A helical minibinder against a CheW-like domain

The starting design is a minibinder of 65 residues and three helices. It rests mainly by its first two helices on a largely hydrophobic patch of the target, a CheW-like domain-containing protein from Gemmatimonadaceae. All structures and outcomes here are computed predictions, untested by experiment.

Target sequence: MSASVTGSIAPTEFVTFRLAHQWIGIPVLIVQEVLMTHRIAHVPLAQEAIPGLLNLRGQIVTAVDLRSTLRLPPRQADADYMNVVVRYEGELFAFMVDDVGDVVSVDADAIEPAPSTLDERWRTATSGIIRRDRDLLVVMNVPELLKLELIAI

Starting binder: FLEDFLKFIKEINNLKGLKEAKRIILRFLKYYEKKGEDGSRDYKEFKILLKKVEEKIEEYERRLQ

Here is the predicted structure of the unmutated complex.
């Protein structure tokens, strides 16, 4: 339904990161920066996937715990994580992820449709998959991923 | 949590950032309202934060006149 921002070309470069045992790709063009763990001003919402806000040099960034968003087991309390900061509709979000990998480049033809057997949350948030030598890279649809946790006003 | 957020607000030194913070706080308030928790302590604290952000925005706008 939504008009895609597919003006001229589909994304071919992806920042990769890991959630539990699954590697994920998101378009490099929307990634603003990658940070180590950062102080979070915690917000006591009933929504576990949004633990709070970060202040990055005067910019307010919404933290999103992607393990919670995708119904994965919680990270251990003292486990390290990284923040992948993305921009969506003028707002900044910090995706809390287990690790960050290399940027990968692929031909648009290499992106295959997501399997129909994925559970609903993963299927909603997935744009496609890329087969790699030793694993699958799940390409996430960032707008749909954010809609799972945010109620647009 | 209020103390952490007040620190965040104090560290925002530009109008654009303050307006962004206001928008985010309003989204959280709406979330609480939709859940029927608009009488909660947390909701009241977000209302206080909204007031503080609005005051700071007004202060910045006065300086630009």
């Amino acid at each position: 339904m939504s008009a895609s921002v597919t003006g001229s070309i589909a994304p071919t470069e992806f920042v990769t990161f890991r959630l539990a045992h699954q590697w994920i790709g998101i378009p490099v063009l929307i990634v603003q920066e990658v940070l180590m763990t950062h102080r979070i001003a915690h917000v006591p919402l009933a929504q576990e996937a949004i633990p709070g806000l970060l202040n990055l040099r005067g910019q307010i960034v919404t933290a999103v715990d992607l393990r919670s968003t995708l119904r994965l087991p919680p990270r251990q309390a003292d486990a390290d994580y990284m923040n992948v900061v993305v921009r969506y509709e003028g707002e900044l979000f910090a995706f809390m992820v287990d690790d960050v990998g290399d940027v990968v480049s692929v031909d648009a033809d290499a992106i295959e449709p997501a399997p129909s057997t994925l559970d609903e949350r993963w299927r909603t948030a997935t744009s496609g998959i890329i087969r790699r030598d030793r694993d699958l890279l799940v390409v996430m649809n960032v707008p749909e991923l954010l809609k799972l946790e945010l109620i647009a006003i | 949590f209020l103390e952490d957020f007040l620190k965040f607000i104090k560290e925002i030194n530009n109008l654009k950032g303050l307006k962004e913070a206001k928008r985010i706080i309003l989204r959280f308030l709406k979330y609480y309202e939709k859940k029927g928790e608009d009488g909660s302590r947390d909701y009241k604290e977000f209302k206080i934060l909204l007031k503080k952000v609005e005051e700071k925005i007004e202060e910045y706008e006065r300086r630009l006149q």

The binder's Phe5, Phe8, Ile12 and Ile24 cover the area around target Leu53 and Ile60. Its Phe1, Phe28, Tyr31, Tyr32, Asp42 and Phe46 gather around a target loop made of Val43, Pro44 and Leu45. Binder Arg23 and Arg27 form salt bridges with target Glu91, while binder Lys7 lies near the like charge of target Arg39. Each mutant is made from the running best, initially this design, and residues belong to the binder unless marked as the target's.

1. Tyr32Ile leaves predicted binding about the same. In the second helix, Tyr32 lies against target Leu45 and hydrogen-bonds to the backbone of target Pro44. An isoleucine side chain cannot make that bond, but the mutant has no reliable pose to show why this costs nothing apparent. The starting design stays.

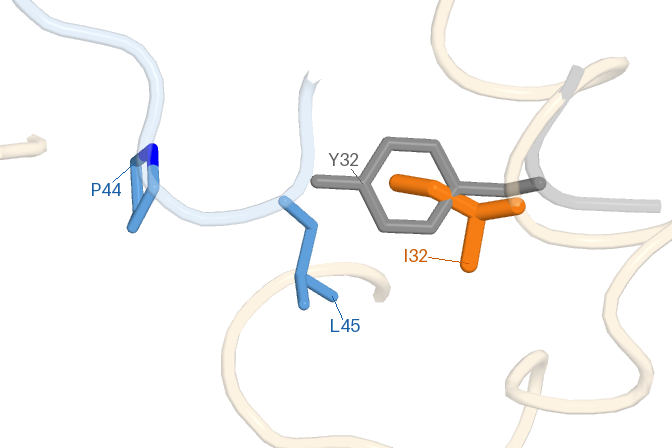
Tyr32Ile beside target Pro44 and Leu45, with the old side chain gray, the new one orange and target residues blue. The close-ups each come from a single predicted structure, whose polar contacts are dashed; a bond that most other predictions lack is treated as absent in the text.

2. Phe5Ser/Ile24Gly/Phe28Leu ranks worse and is dropped. The original side chains cover target Ala41, Val43, Leu45, Leu53 and Ile60, and every replacement is smaller. Lost hydrophobic burial is a likely cause, although the mutant's placement is uncertain and no one mutation can be blamed.

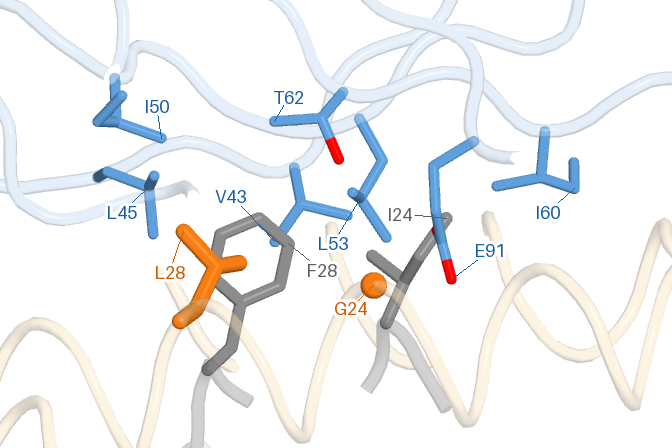
Phe28Leu and Ile24Gly with target Val43, Leu45, Leu53 and Ile60.

3. Asp42Asn is level with the running best by the score. Asp42, in the third helix, touches target Pro44. Asparagine keeps that contact and, having an amide donor, adds a hydrogen bond to the proline's backbone. The bond brings no evident gain here, so aspartate remains.

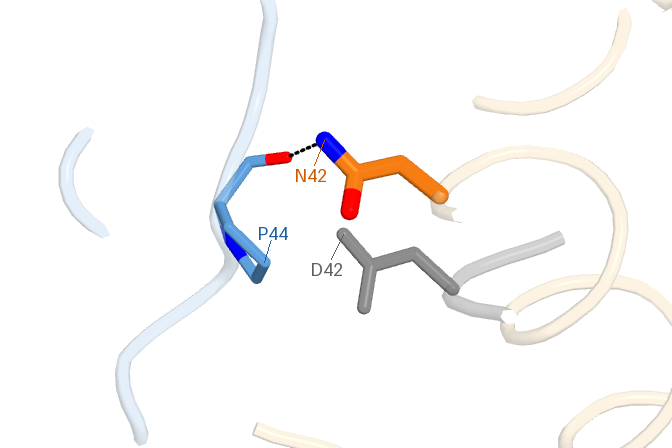
Asp42Asn next to target Pro44.

4. With Arg27Tyr/Tyr32Phe, predicted binding is weaker. These second-helix mutations remove the charge that pairs with target Glu91 and the hydroxyl that reaches the backbone of target Pro44. The new contacts cannot be assigned. Since position 32 tolerates isoleucine, suspicion falls mainly on losing Arg27. Neither mutation is kept.

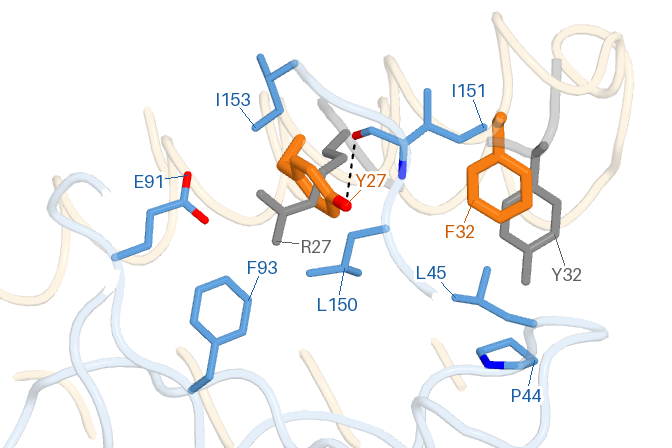
Arg27Tyr and Tyr32Phe with target Pro44, Leu45, Glu91 and Ile151.

5. Ile24Gly/Lys35Gln is predicted to bind worse and is set aside. Ile24 sits against target Leu53 and Ile60, whereas Lys35 only grazes target Ala46. Glycine removes a hydrophobic side chain and tends to loosen a helix, making it the likelier cause, though there is no dependable pose to check.

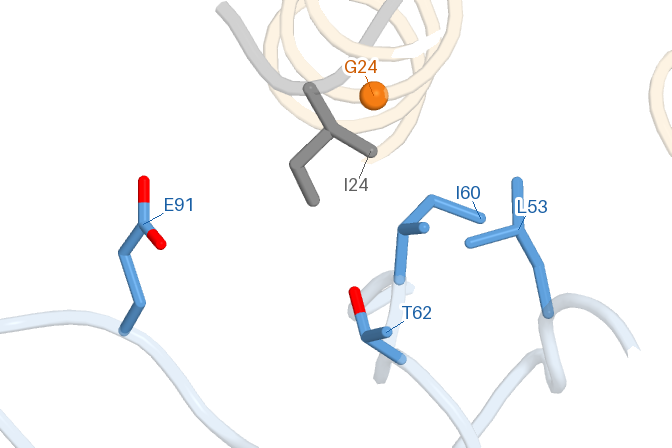
Ile24Gly with target Leu53, Ile60, Thr62 and Glu91.

6. Phe1Asp/Ile12Met is inferior by the score, so the running best stands. Phe1, at the chain's start, leans on target Pro44, and Ile12, in the loop after the first helix, on target Ile60. A charged group or a more flexible chain may suit these nonpolar partners less well, but how the mutant sits is unresolved.

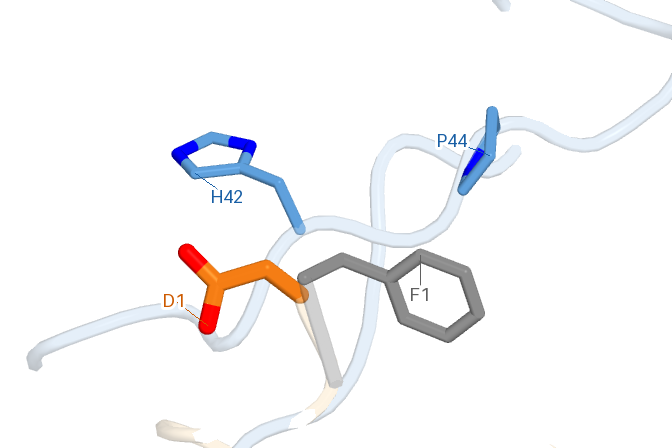
Phe1Asp near target His42 and Pro44.

7. Phe8Thr/Arg23Ala ranks about the same and is not adopted. From the first helix, Phe8 spans target Ala41, Leu53, Leu54, Asn55 and Ile60. Threonine keeps only Asn55 of these, adding a backbone hydrogen bond there and a hydrogen bond to target Arg39. Ala23 gives up the salt bridge to target Glu91. The new polar contacts may offset the losses.

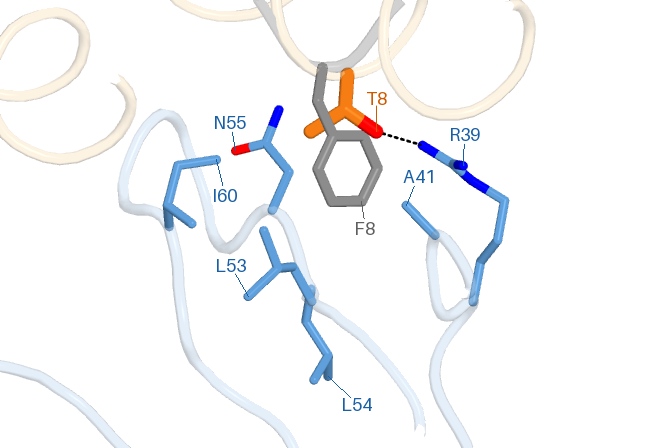
Phe8Thr among target Arg39, Ala41, Leu53, Asn55 and Ile60.

8. Asp42Glu makes no real difference to predicted binding. The longer acid touches target Pro44 as aspartate does, offering no new chemistry. Elsewhere, Glu20 comes close to the like charge of target Glu91. The starting design is still the running best.

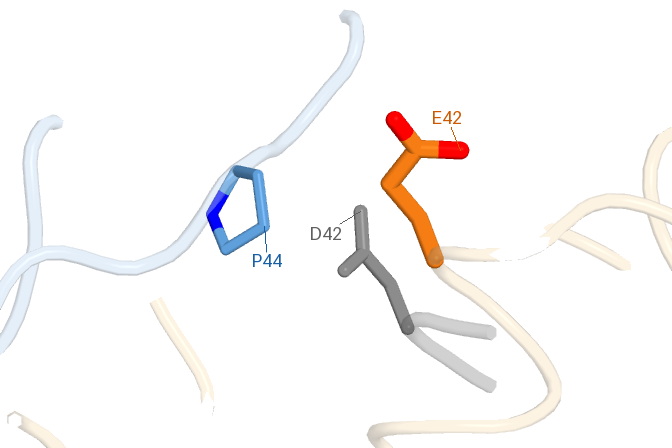
Asp42Glu next to target Pro44.

9. Gly17Ala/Glu20Asp/Lys35Arg is predicted to bind far better and becomes the running best. Early in the second helix, Gly17 only brushes target Gly58, and Glu20 target Ile60 and Gly90. Now Ala17 and Asp20 both settle against that isoleucine, which Ile24 leaves. Arg35, like the lysine, hardly reaches target Ala46, while Tyr31 gains a hydrogen bond to the backbone of target Gln47. Alanine plausibly steadies the helix and adds nonpolar contact, but the credit belongs to the set.

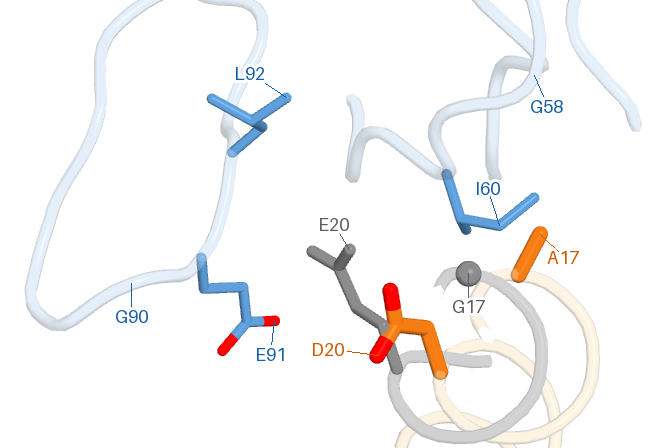
Glu20Asp and Gly17Ala with target Gly58, Ile60, Gly90 and Glu91.

10. Ile12Leu/Arg23Val ranks worse and is discarded. Leu12 still meets target Ile60, but the packing there shifts, with Ile24 returning and Ala17 losing contact. Val23 cannot pair with target Glu91. Because mutant 7 loses that bridge without a net cost, the shifted packing or valine's poor fit to helices may matter too.

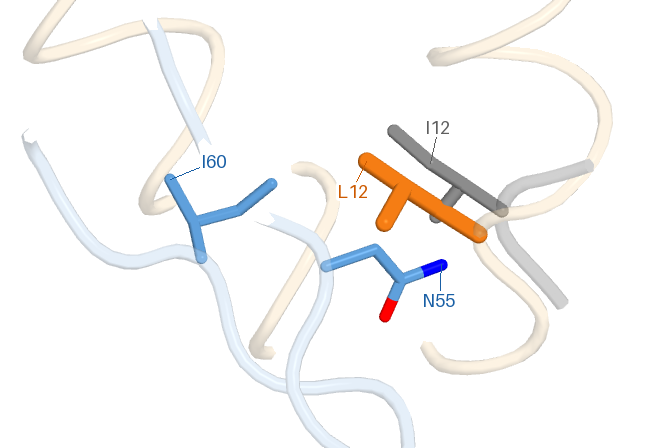
Ile12Leu beside target Asn55 and Ile60.

11. With Phe28Tyr, predicted binding is stronger, and the mutation is carried forward. Phe28 contacts target Val43, Leu45 and Ile50; tyrosine keeps the leucine and trades the others for target Ile151. Arg27 also gains packing against target Ala152. Meanwhile Tyr31 and Tyr32 leave target Leu45, and Tyr31 loses its bond to target Gln47. Closer engagement of the target's C-terminal end appears to outweigh these losses.

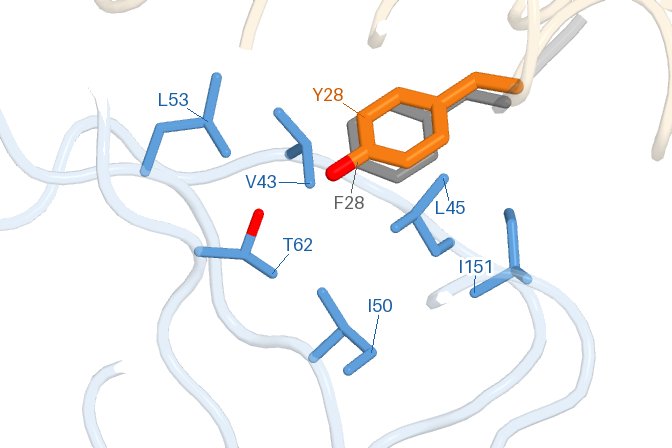
Phe28Tyr among target Val43, Leu45, Ile50 and Ile151.

12. Asp4Gly/Lys56Arg/Tyr60Glu is far inferior by the score and is not kept. Asp4 scarcely meets target His42, the other two positions have no lasting target contact, and the mutant cannot be placed reliably. The contacts do not explain the drop. Glycine in the first helix, or losing tyrosine from the third, might unsettle the binder's own fold.

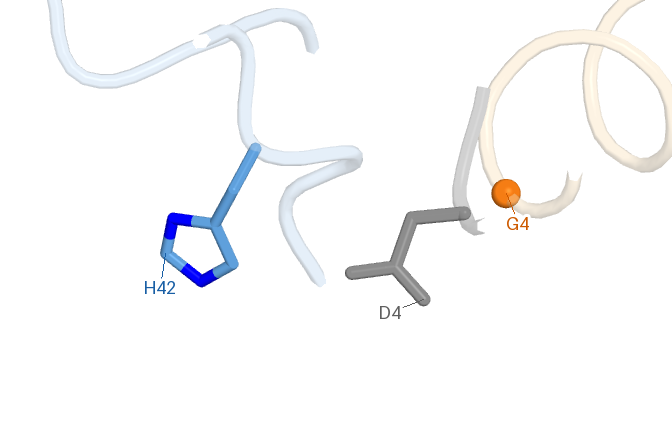
Asp4Gly near target His42.

13. Phe8Arg/Tyr31Arg is predicted to bind far worse, leaving the running best unchanged. Phe8 covers the patch around target Leu53 and Ile60, and Tyr31 lies on target Ala46 and Ile151. No trustworthy pose emerges. Given that threonine is tolerated at position 8 in mutant 7, long, charged side chains on mostly nonpolar surfaces seem a better explanation than losing Phe8 alone.

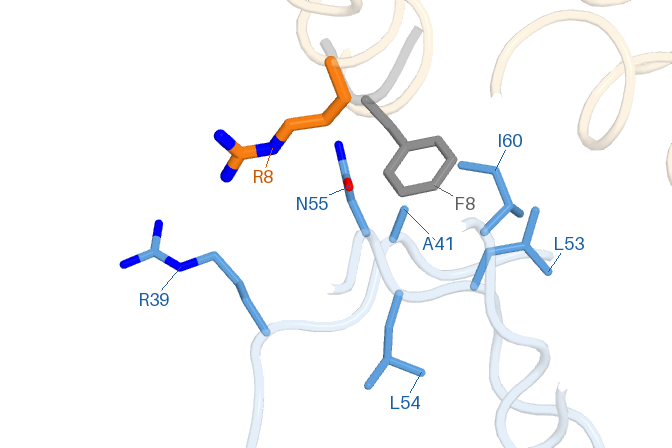
Phe8Arg, laid onto the earlier design's pose, with target Arg39, Leu53, Asn55 and Ile60.

14. Phe5Tyr/Arg27Tyr ranks far worse and is dropped. Phe5 rests on target Val43 and Leu53, where a hydroxyl may be costly to bury. Arg27 pairs with target Glu91, hydrogen-bonds to the backbone of target Ile151 and Ala152, and lies along target Ala152 and Ile153. Tyrosine probably cannot reproduce this network, though the new arrangement is uncertain and either mutation could contribute.

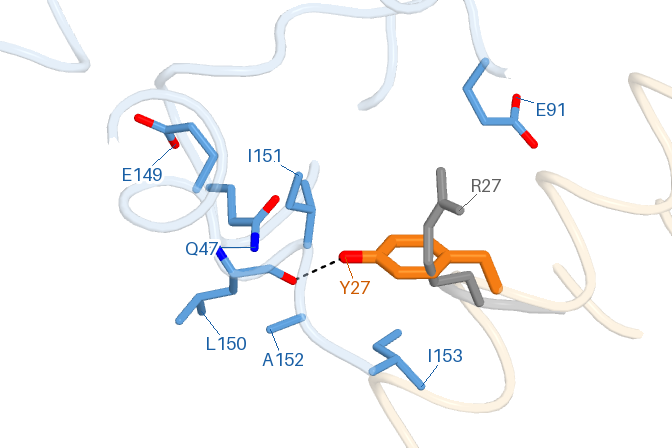
Arg27Tyr with target Glu91, Ile151, Ala152 and Ile153.

15. Ala21Leu/Asp42Asn is superior by the score and takes over as the running best. In the second helix, Ala21 just skims target Ile60, and leucine skims both that residue and target Leu53. Asn42 again adds its hydrogen bond to the backbone of target Pro44, while Asp20 leaves target Ile60. Asp42Asn alone is neutral in the starting design, so the gain may depend on Leu21, on the pair, or on the intervening mutations.

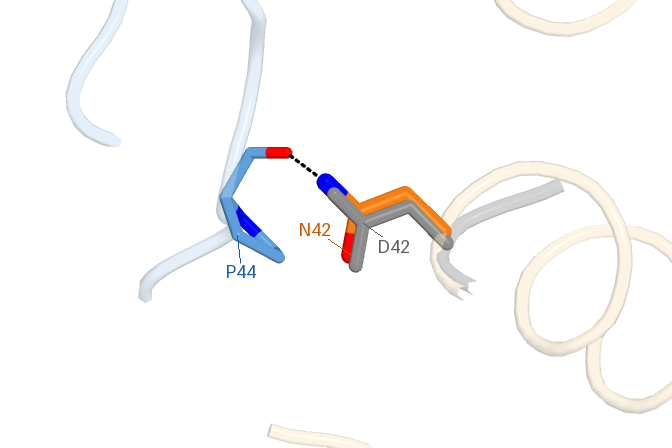
Asp42Asn beside target Pro44.

16. Arg35Val leaves predicted binding essentially unchanged. Arg35 makes only glancing contact with target Ala46, and valine makes no steady contact at all, while Arg27 regains a hydrogen bond to the backbone of target Ile151. Position 35 seems peripheral, and the arginine stays.

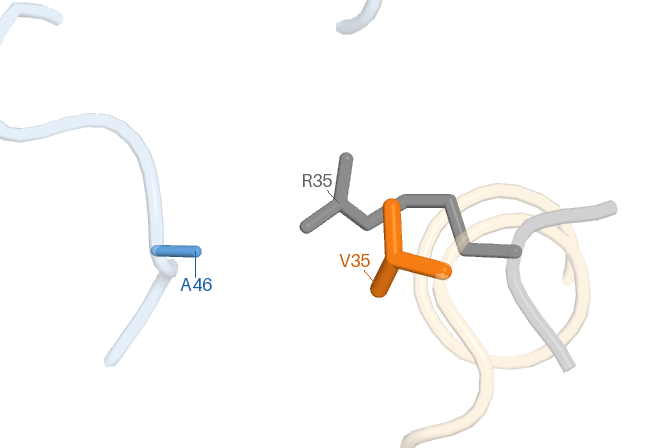
Arg35Val near target Ala46.

17. With Arg27Ala, predicted binding is far weaker. Alanine loses the salt bridge to target Glu91, the hydrogen bond to the backbone of target Ala152, and the packing along target Ala152 and Ile153. Tyr31 recovers its bond to target Gln47, evidently too little to compensate. This single mutation isolates the importance of Arg27, which is retained.

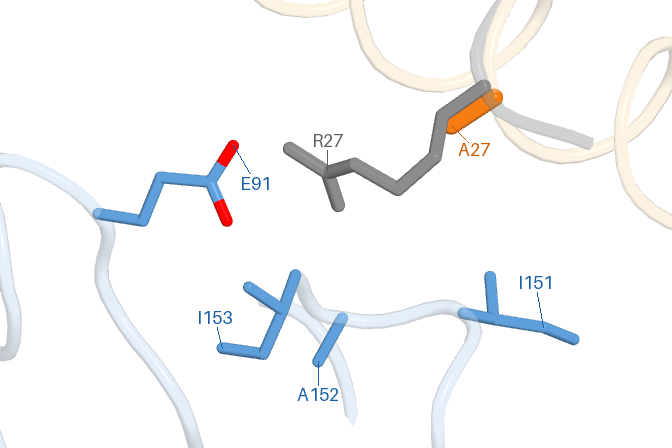
Arg27Ala with target Glu91, Ile151, Ala152 and Ile153.

18. Lys30Arg/Lys34Arg/Phe46Met ranks on a par with the running best and does not replace it. Positions 30 and 34 keep their charge and have no lasting target contact either way. In the third helix, Phe46 presses on target Val43 and Leu45, whereas methionine merely brushes the valine. That suggests some freedom at position 46.

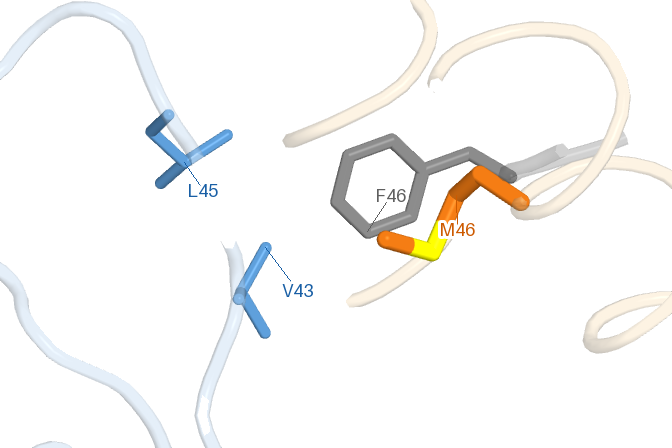
Phe46Met beside target Val43 and Leu45.

19. Glu11Arg/Asp20Lys is predicted to bind far worse and is rejected. Glu11, in the first helix, forms a salt bridge with target Arg39; arginine loses it and only grazes target Asn55. Asp20 has no steady contact, while lysine hydrogen-bonds to the backbone of target Gly90 but approaches target Arg87. Both reversals put positive charge in regions with a target arginine, so electrostatics is a likely cause.

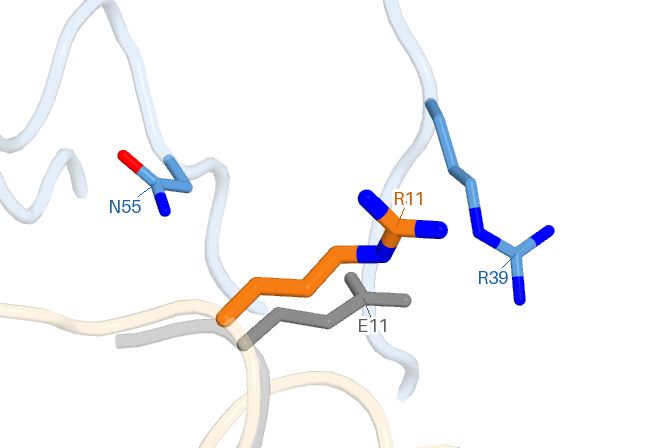
Glu11Arg with target Arg39 and Asn55.

The overall best is mutant 15, which carries Gly17Ala/Glu20Asp/Ala21Leu/Phe28Tyr/Lys35Arg/Asp42Asn. It ranks far better than the starting design, and its interface is predicted with confidence.

Final binder: FLEDFLKFIKEINNLKALKDLKRIILRYLKYYEKRGEDGSRNYKEFKILLKKVEEKIEEYERRLQ

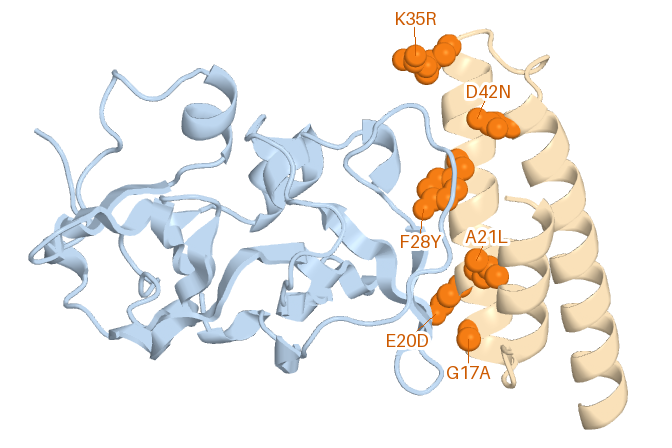
The whole final complex, with the target pale blue, the binder pale orange and the side chains that differ from the start as orange spheres.

So what does this target want? The clearest evidence comes from single mutations. The predictions favor arginine at position 27, linking target Glu91 with the target's C-terminal end, and tyrosine over phenylalanine at 28, against target Leu45 and Ile151. They also favor nonpolar cover for target Val43, Leu53 and Ile60, supplied by Phe5, Phe8, Ile12, Ala17 and Ile24, and acidic partners for target Arg39, supplied by Asp4 and Glu11. Those preferences rest on combined mutations, as does the case for Asp20 and for Leu21 with Asn42. Positions 32, 35, 42 and 46 each accept some substitution, and position 8 tolerates a hydrogen-bonding threonine alongside Ala23.

Above all, the predictions argue against removing Arg27. Less directly, they disfavor glycine at helical positions 4 and 24, stripping back several hydrophobic contacts at once, replacing interface rings with charged side chains, and placing positive charge near target Arg39 and Arg87.